The target was primosomal replication protein N from Betaproteobacteria: MNRVDLIAHVEEISPLRYTPSGLPVVEFRLIHESETEEAGIVRKVRLNLKSIAVGILAEKLIRQPLHTSLLFSGFLASGKNSKSVIFHIHSYQTVS

The starting antibody Fv, with heavy (HC) and light (LC) chains each numbered sequentially: VH: QVQLQQSGPELEKPGASVKISCKASGYTDDNFAFNWVKQSHGKSLEWIGLIDYATGETSYNQKFRGKATLTVDKSSSTAYMDLLSLTSEDSAVYFCAREDIFDTKFDYWGSGTPVTVSS VL: DIELTQSPAIMSASPGEKVTMTCSASSSNSYIHWYQQKSGTSPKRWIYDVSKLESGVPGRFSGSGSGNSYSLTISSVEAEDDATYYCQQGRQLPATFGSGTKVEIK

Computed backbone of the complex, before any changes:
Amino acid sequence: MNRVDLIAHVEEISPLRYTPSGLPVVEFRLIHESETEEAGIVRKVRLNLKSIAVGILAEKLIRQPLHTSLLFSGFLASGKNSKSVIFHIHSYQTVS
Amino acid sequence: QVQLQQSGPELEKPGASVKISCKASGYTDDNFAFNWVKQSHGKSLEWIGLIDYATGETSYNQKFRGKATLTVDKSSSTAYMDLLSLTSEDSAVYFCAREDIFDTKFDYWGSGTPVTVSS
Amino acid sequence: DIELTQSPAIMSASPGEKVTMTCSASSSNSYIHWYQQKSGTSPKRWIYDVSKLESGVPGRFSGSGSGNSYSLTISSVEAEDDATYYCQQGRQLPATFGSGTKVEIK
């Protein structure tokens, strides 16, 4: 199982680009902030997560206002450098 | 280095179906898409569609909707294309091609699978 | 769909000659790629994003153009350049290809 749901906002978003065939791709940064309990202690969490969207989702996301909190769903994978992690989103929705 | 090995030539009768394969090797991550391209004798290249290897999501050329179906099997690192209801117009060489999502400088092609539909 | 029109369909050249082929797009496009295909082989991307040469492509090849009009030029052809060259647009799905320019080297 490799499924991640994350409430975050888009901080930085690249211009839309295309693969050789014309598949749209956008890279962006997600900022997540929350508080959680770990070992009985409340910890503040800030996450800056490199993310990617492809296809129709990429075209939708480039029109999304920056700094709006959304619920992103997707999976985590290694980048080309085995030390980096990329969040591949397959959907997002408003937080209500 | 990335290599794509396609299945061998197919000889079929009208109305039959065929499933051709494209096995990828030499890659280090799943951030790529398989594309399928048709080349009829004496004609240009026609893009059939693509499948995202990581998600299995597809995008088809409208001309090939209902004709071609694209799938992947991640356990064998293989992409498949099913061609349905073959006619003589489906006789062609079918190429698979791989494109990276992040590094769009690289474009890898298989050697092609000839499909001949006899009347 | 974005249509690509290549010209000429076929051309002959002697070694050392300069050749130029064209690709016209039905809408403005900055994502033109060029493929080389030799008989009996798969296409091989040769030039990408209008003017960028793939690794290993000889410097005698160049790509240029803007808007709706693009070209591939070989400054001084060699026998190994005998092939068919296809332009392809990568701006919009479905991907589309030109009909090709066959270059025959005498």

All structures and binding effects here were predicted from modelled interfaces, not measured.

## Variant 1: HC 103 and LC 92

HC D103→E/LC Q92→Y was classified as strongly reducing predicted affinity. HC D103 had formed a salt bridge with target K80, while LC Q92 had grazed target S21 and G22. The variant could not be placed reliably on the target, leaving the cause unclear. The starting design remained the parent sequence.

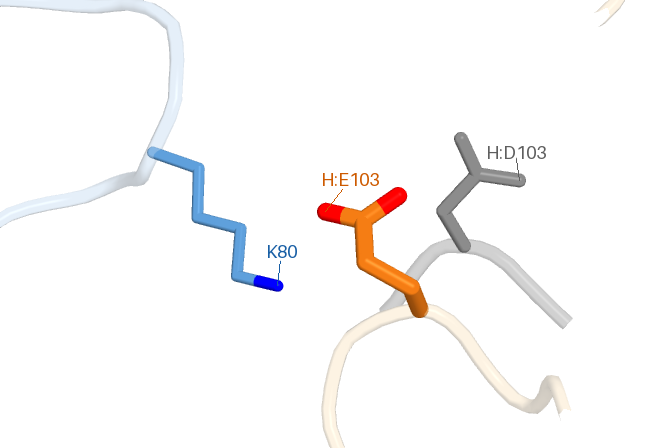
HC D103→E beside target K80, with the old side chain gray, the new one orange and target residues blue. The close-ups each come from a single predicted structure, whose polar contacts are dashed; the description keeps to bonds found in a majority of the models.

## Variant 2: HC 101 and 104

The call for HC I101→F/T104→N was that predicted binding went up. HC 101 kept its backbone hydrogen bond to target R17, and the new ring rested on target L23 instead of V25. HC 104 shifted from target T19 to P20, and HC D29 gained a salt bridge to target K80. The broader ring may have suited this hydrophobic surface, though neither mutation was tested alone. Both were carried forward.

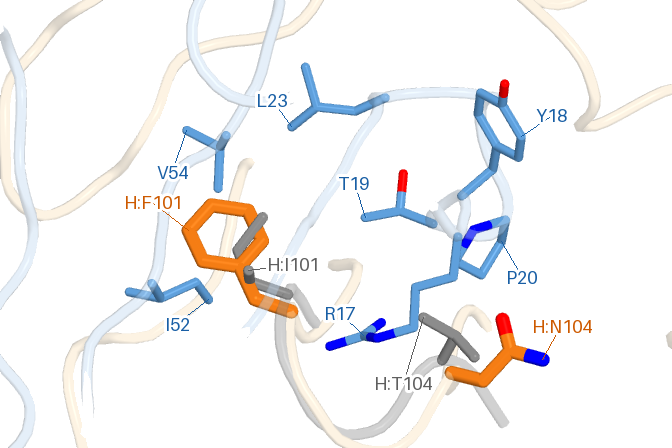
HC I101→F/T104→N with target R17, T19, P20 and L23.

## Variant 3: HC 100 and 104

The HC D100→E/N104→P variant was predicted to lose much of its affinity and was dropped. Glutamate preserved the salt bridge from HC 100 to target K80, but HC D29 lost its own, and proline only brushed target P20. Proline restricts the backbone and may have distorted the loop.

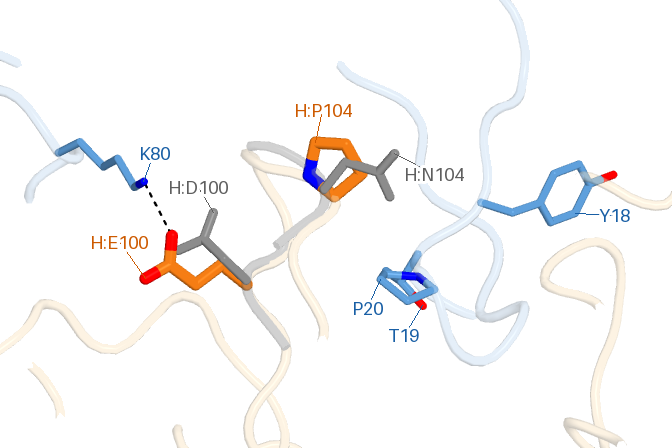
HC D100→E/N104→P with target Y18, T19, P20 and K80.

## Variant 4: HC 29 and 31

With HC D29→Y/N31→G applied, modelled binding went up. Tyrosine gave up the salt bridge to target K80 but still lay against it. Glycine lost hydrogen bonds to target H88 and the S78 backbone, while HC D30 gained contact with target A77. A more flexible loop may have fitted better, though the contacts did not clearly explain the gain. Both mutations joined the parent sequence.

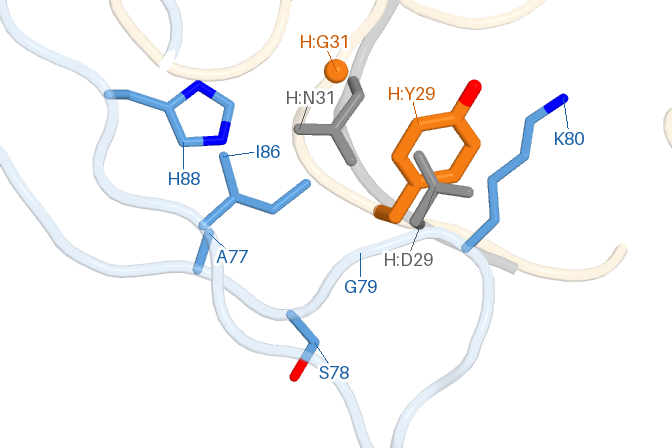
HC D29→Y/N31→G with target A77, S78, K80 and H88.

## Variant 5: HC 30 and 101

The computed verdict on HC D30→Q/F101→M was detrimental, so the parent sequence stood. HC 30 lost its hold on target A77. Methionine kept the backbone hydrogen bond to target R17 but traded the hydrophobic L23 and V54 for T19, plausibly a poorer partner for a nonpolar side chain.

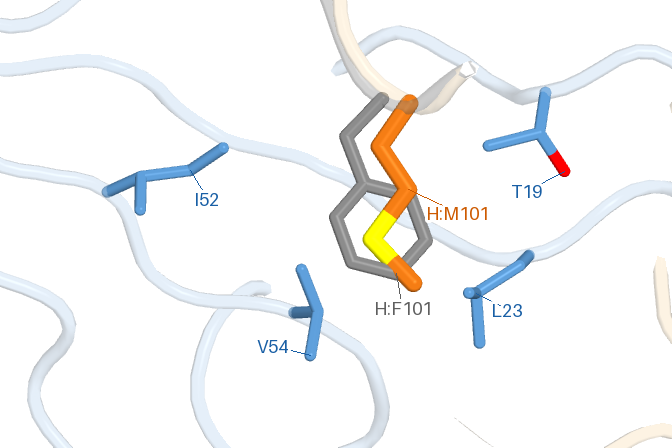
HC F101→M with target T19, L23, I52 and V54.

## Variant 6: HC 102 and 106

HC F102→Y/F106→E was classified as enhancing predicted affinity. Tyrosine left target E27, stayed against I52 and I86, and reached G79, K80 and H88, forming hydrogen bonds with H88 and, through its own backbone, R17. HC 106 exchanged contact with target P20 for a salt bridge to K80.

Elsewhere, HC N104 met target T19 and LC H33 hydrogen-bonded to the target P20 backbone, while HC D30 left target A77. Either mutation could have helped by adding polar partners, and both were kept.

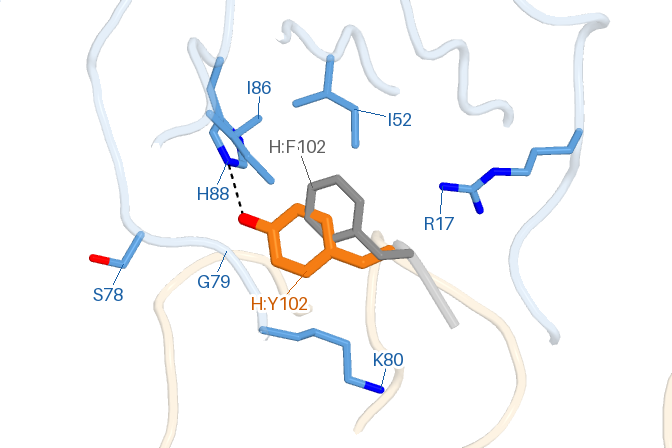
HC F102→Y with target R17, I52, K80, I86 and H88.

## Variant 7: HC 99 and LC 90

For HC E99→F/LC G90→K, the call was a steep fall in predicted binding, and neither was kept. HC E99 had hydrogen-bonded to target T19 and S21, which a phenyl ring cannot do. LC G90 had skirted target Y18 through G22, where lysine may not have fitted. No dependable model of the complex emerged to check either idea.

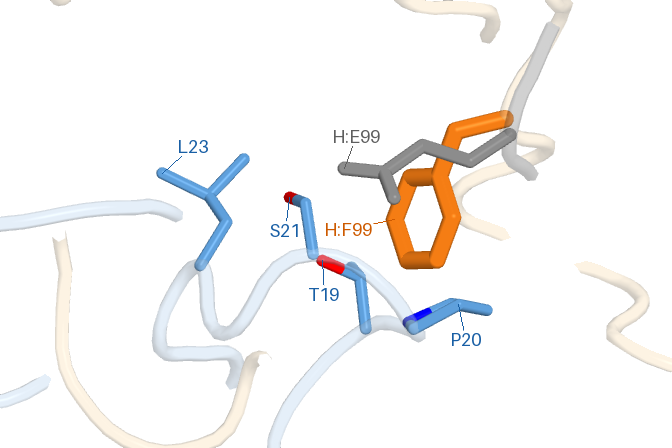
HC E99→F laid onto the parent's pose, with target T19, P20, S21 and L23.

## Variant 8: HC 99 and 100

The HC E99→D/D100→N variant was expected to bind far more weakly and was set aside. The shorter aspartate retained the hydrogen bonds to target T19 and S21 but leaned on S21 instead of P20. Neutral asparagine lost the salt bridge to target K80, and LC L93 slipped off target S21. These modest changes did not readily explain so large a drop.

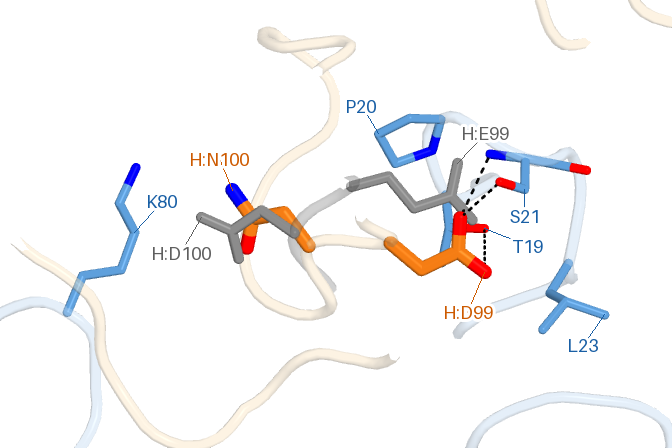
HC E99→D/D100→N with target T19, P20, S21 and K80.

## Variant 9: HC 102 and LC 95

When HC Y102→W/LC A95→H was applied, predicted binding fell sharply, leaving the parent sequence unchanged. HC Y102 had nestled among target I52, I86 and H88, and LC A95 against target S21. Both replacements were larger, so crowding was plausible, but the modelled complex was too uncertain to tell.

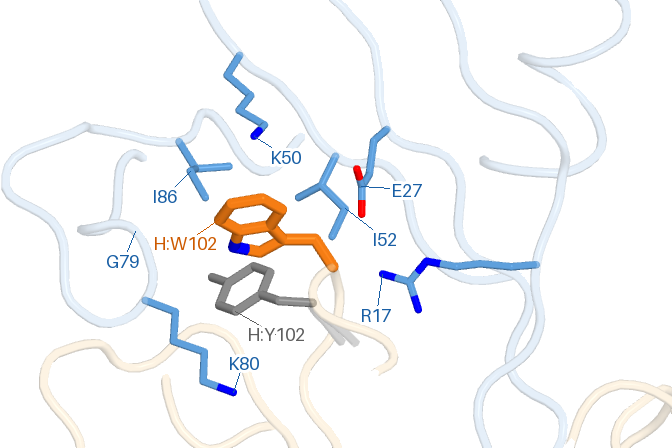
HC Y102→W with target R17, I52, K80 and I86.

## Variant 10: HC 29 and LC 90

The predicted verdict on HC Y29→T/LC G90→V was severely detrimental, and the pair was discarded. Threonine removed the ring that had lain against target K80, while valine added a branched side chain beside the target's P20 loop. Glycine's small size may have mattered there, but no trustworthy binding arrangement was found.

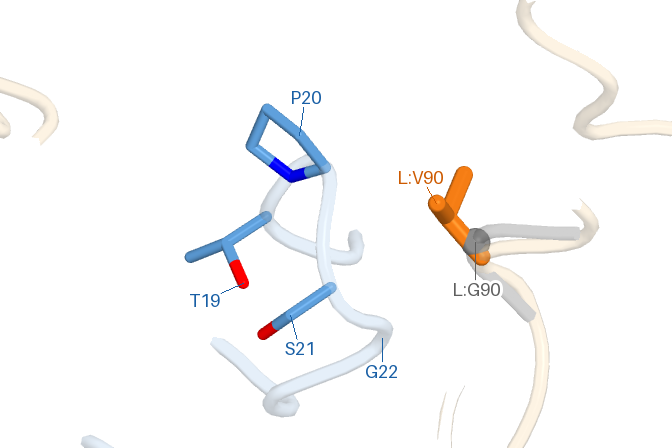
LC G90→V laid onto the parent's pose, with target T19, P20, S21 and G22.

## Variant 11: HC 102 and 106

HC Y102→L/E106→L was classified as reducing predicted affinity and was not adopted. HC L102 still touched target I52, K80 and I86 but lost the hydrogen bonds to R17 and H88. HC L106 could not form a salt bridge with target K80. The contacts that HC N104 and LC H33 had gained in variant 6 also disappeared. Hydrophobic contact apparently could not replace the polar network.

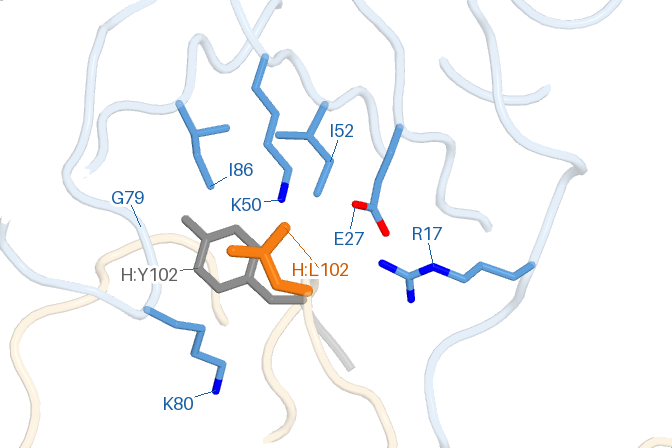
HC Y102→L with target R17, I52, K80 and I86.

## Variant 12: HC 55

The call for HC T55→S was that computed binding went down, so threonine stayed. It had rested against target F75, whereas serine made no lasting contact. The two differ by one methyl group, which probably supplied a useful nonpolar surface for the target's ring.

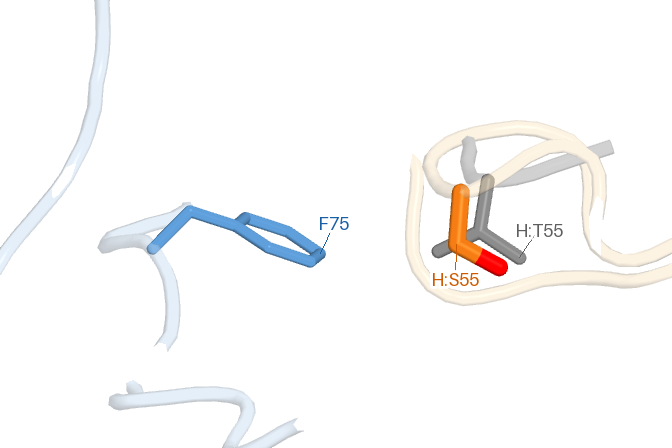
HC T55→S beside target F75.

## Variant 13: HC 102 and LC 91

The HC Y102→L/LC R91→F variant was predicted to lose a great deal of affinity and was rejected. Leucine kept the backbone hydrogen bond to target R17 this time but lost I52, G79 and H88. LC F91 lay against target Y18 without the hydrogen bond that arginine had made. Losing polar contacts at both sites may have compounded the cost.

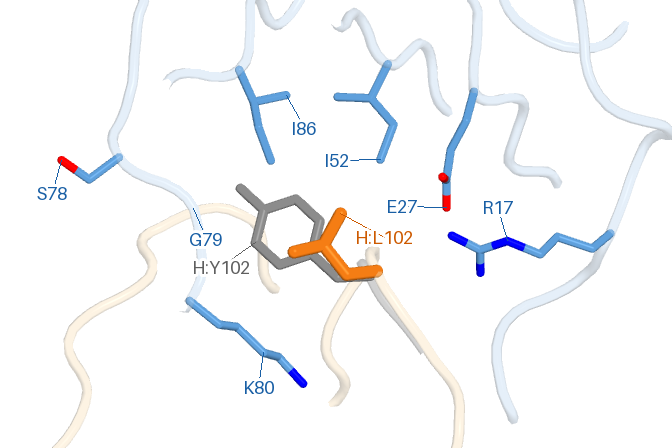
HC Y102→L with target R17, I52, G79, K80 and I86.

## Variant 14: HC 99 and LC 88

With HC E99→W/LC Q88→E applied, modelled binding dropped steeply, and the parent sequence was retained. Tryptophan replaced the carboxylate that had engaged target T19 and S21. LC Q88 had hydrogen-bonded to the target P20 backbone, which needs a donor that charged glutamate lacks. Either could have disrupted recognition of this loop, although the new contacts could not be established.

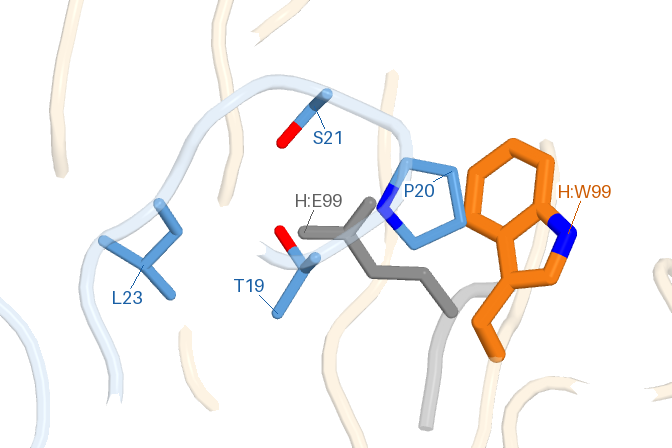
HC E99→W laid onto the parent's pose, with target T19, P20, S21 and L23.

## Variant 15: HC 100

The computed verdict on HC D100→S was beneficial. Serine surrendered a salt bridge to target K80 and only skimmed T19, so the contacts alone did not explain the gain. HC D103 and E106 already paired with that lysine, and removing a third acid may have eased repulsion or the cost of burying charge. The mutation entered the parent sequence.

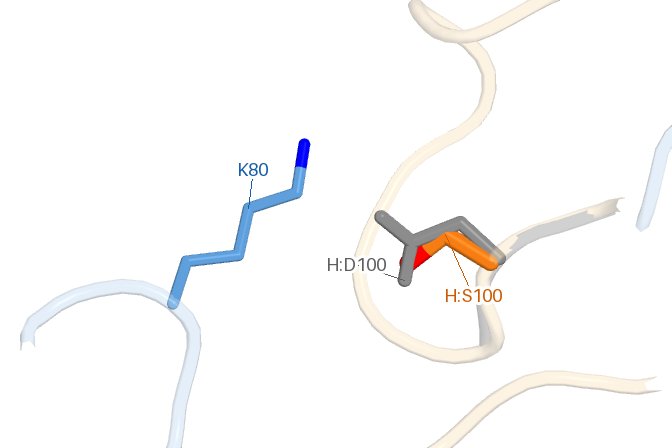
HC D100→S beside target K80.

## Variant 16: HC 103

HC D103→Y was classified as greatly reducing predicted affinity and was dropped. Tyrosine abandoned the salt bridge with target K80 for contacts with R17 and E27. Although LC R45 reached target P20, HC T55 lost target F75, HC Y102 lost target K80, and HC N104 lost a hydrogen bond to the target Y18 backbone. The aspartate seemed to help position the wider interface.

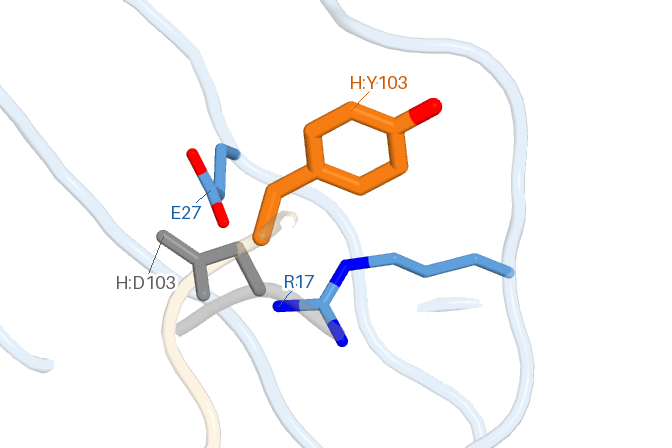
HC D103→Y with target R17 and E27, the parent laid onto the new pose.

## Variant 17: HC 101 and 102

For HC F101→A/Y102→I, the call was that predicted binding went far down, and neither was kept. The two rings had covered target L23, V54, I52 and I86, with tyrosine also hydrogen-bonding to H88 and the S78 backbone. Smaller aliphatic residues probably could not span that surface, though the variant's placement was unreliable.

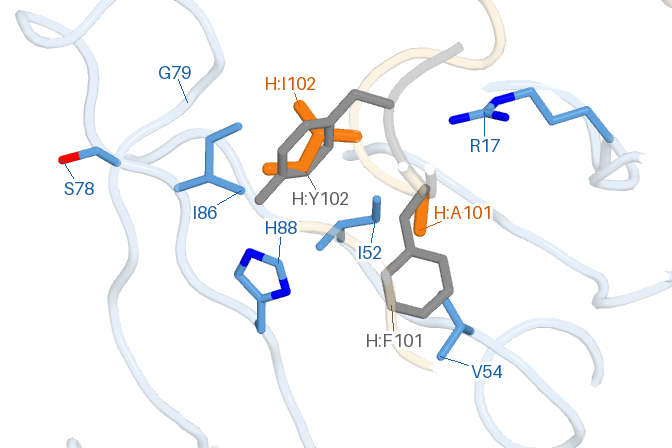
HC F101→A/Y102→I with target I52, V54, S78, I86 and H88.

## The final design

Variant 15 was the best overall, carrying HC D29→Y/N31→G/D100→S/I101→F/F102→Y/T104→N/F106→E and an unchanged LC. It was predicted to bind far better than the starting design, with a confidently modelled interface.

Its sequence was: VH: QVQLQQSGPELEKPGASVKISCKASGYTYDGFAFNWVKQSHGKSLEWIGLIDYATGETSYNQKFRGKATLTVDKSSSTAYMDLLSLTSEDSAVYFCARESFYDNKEDYWGSGTPVTVSS VL: DIELTQSPAIMSASPGEKVTMTCSASSSNSYIHWYQQKSGTSPKRWIYDVSKLESGVPGRFSGSGSGNSYSLTISSVEAEDDATYYCQQGRQLPATFGSGTKVEIK

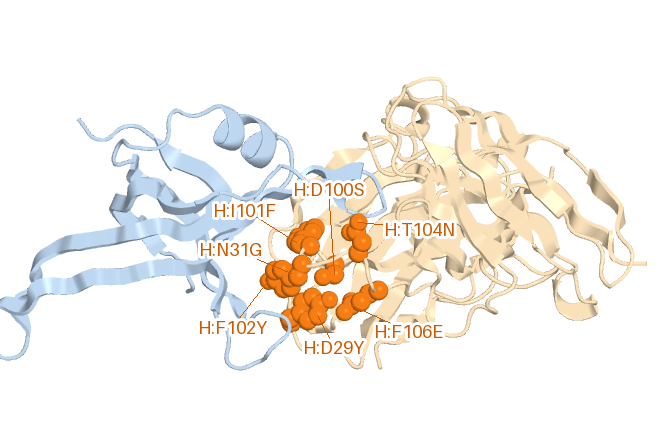
The final complex, with the target pale blue, the binder pale orange and side chains that differ from the start as orange spheres.

## What this target wants

Around target Y18 to S21, the predictions favored hydrogen-bonding side chains: HC E99 and N104, with LC H33, Q88 and R91. On the target's hydrophobic strands, they favored aromatic HC F101 and Y102, the latter also bonding to target H88, and the methyl group of HC T55 against target F75. Target K80 was best served by acidic HC D103 and E106, with HC Y29 alongside and a small, neutral serine at HC 100.

The single mutations argued against trimming HC T55 or exchanging HC D103 for an aromatic residue. The predictions also disfavored replacing HC E99, removing either ring at HC 101 and 102, placing proline at HC 104, and enlarging LC G90 or A95, though that evidence came only from paired mutations.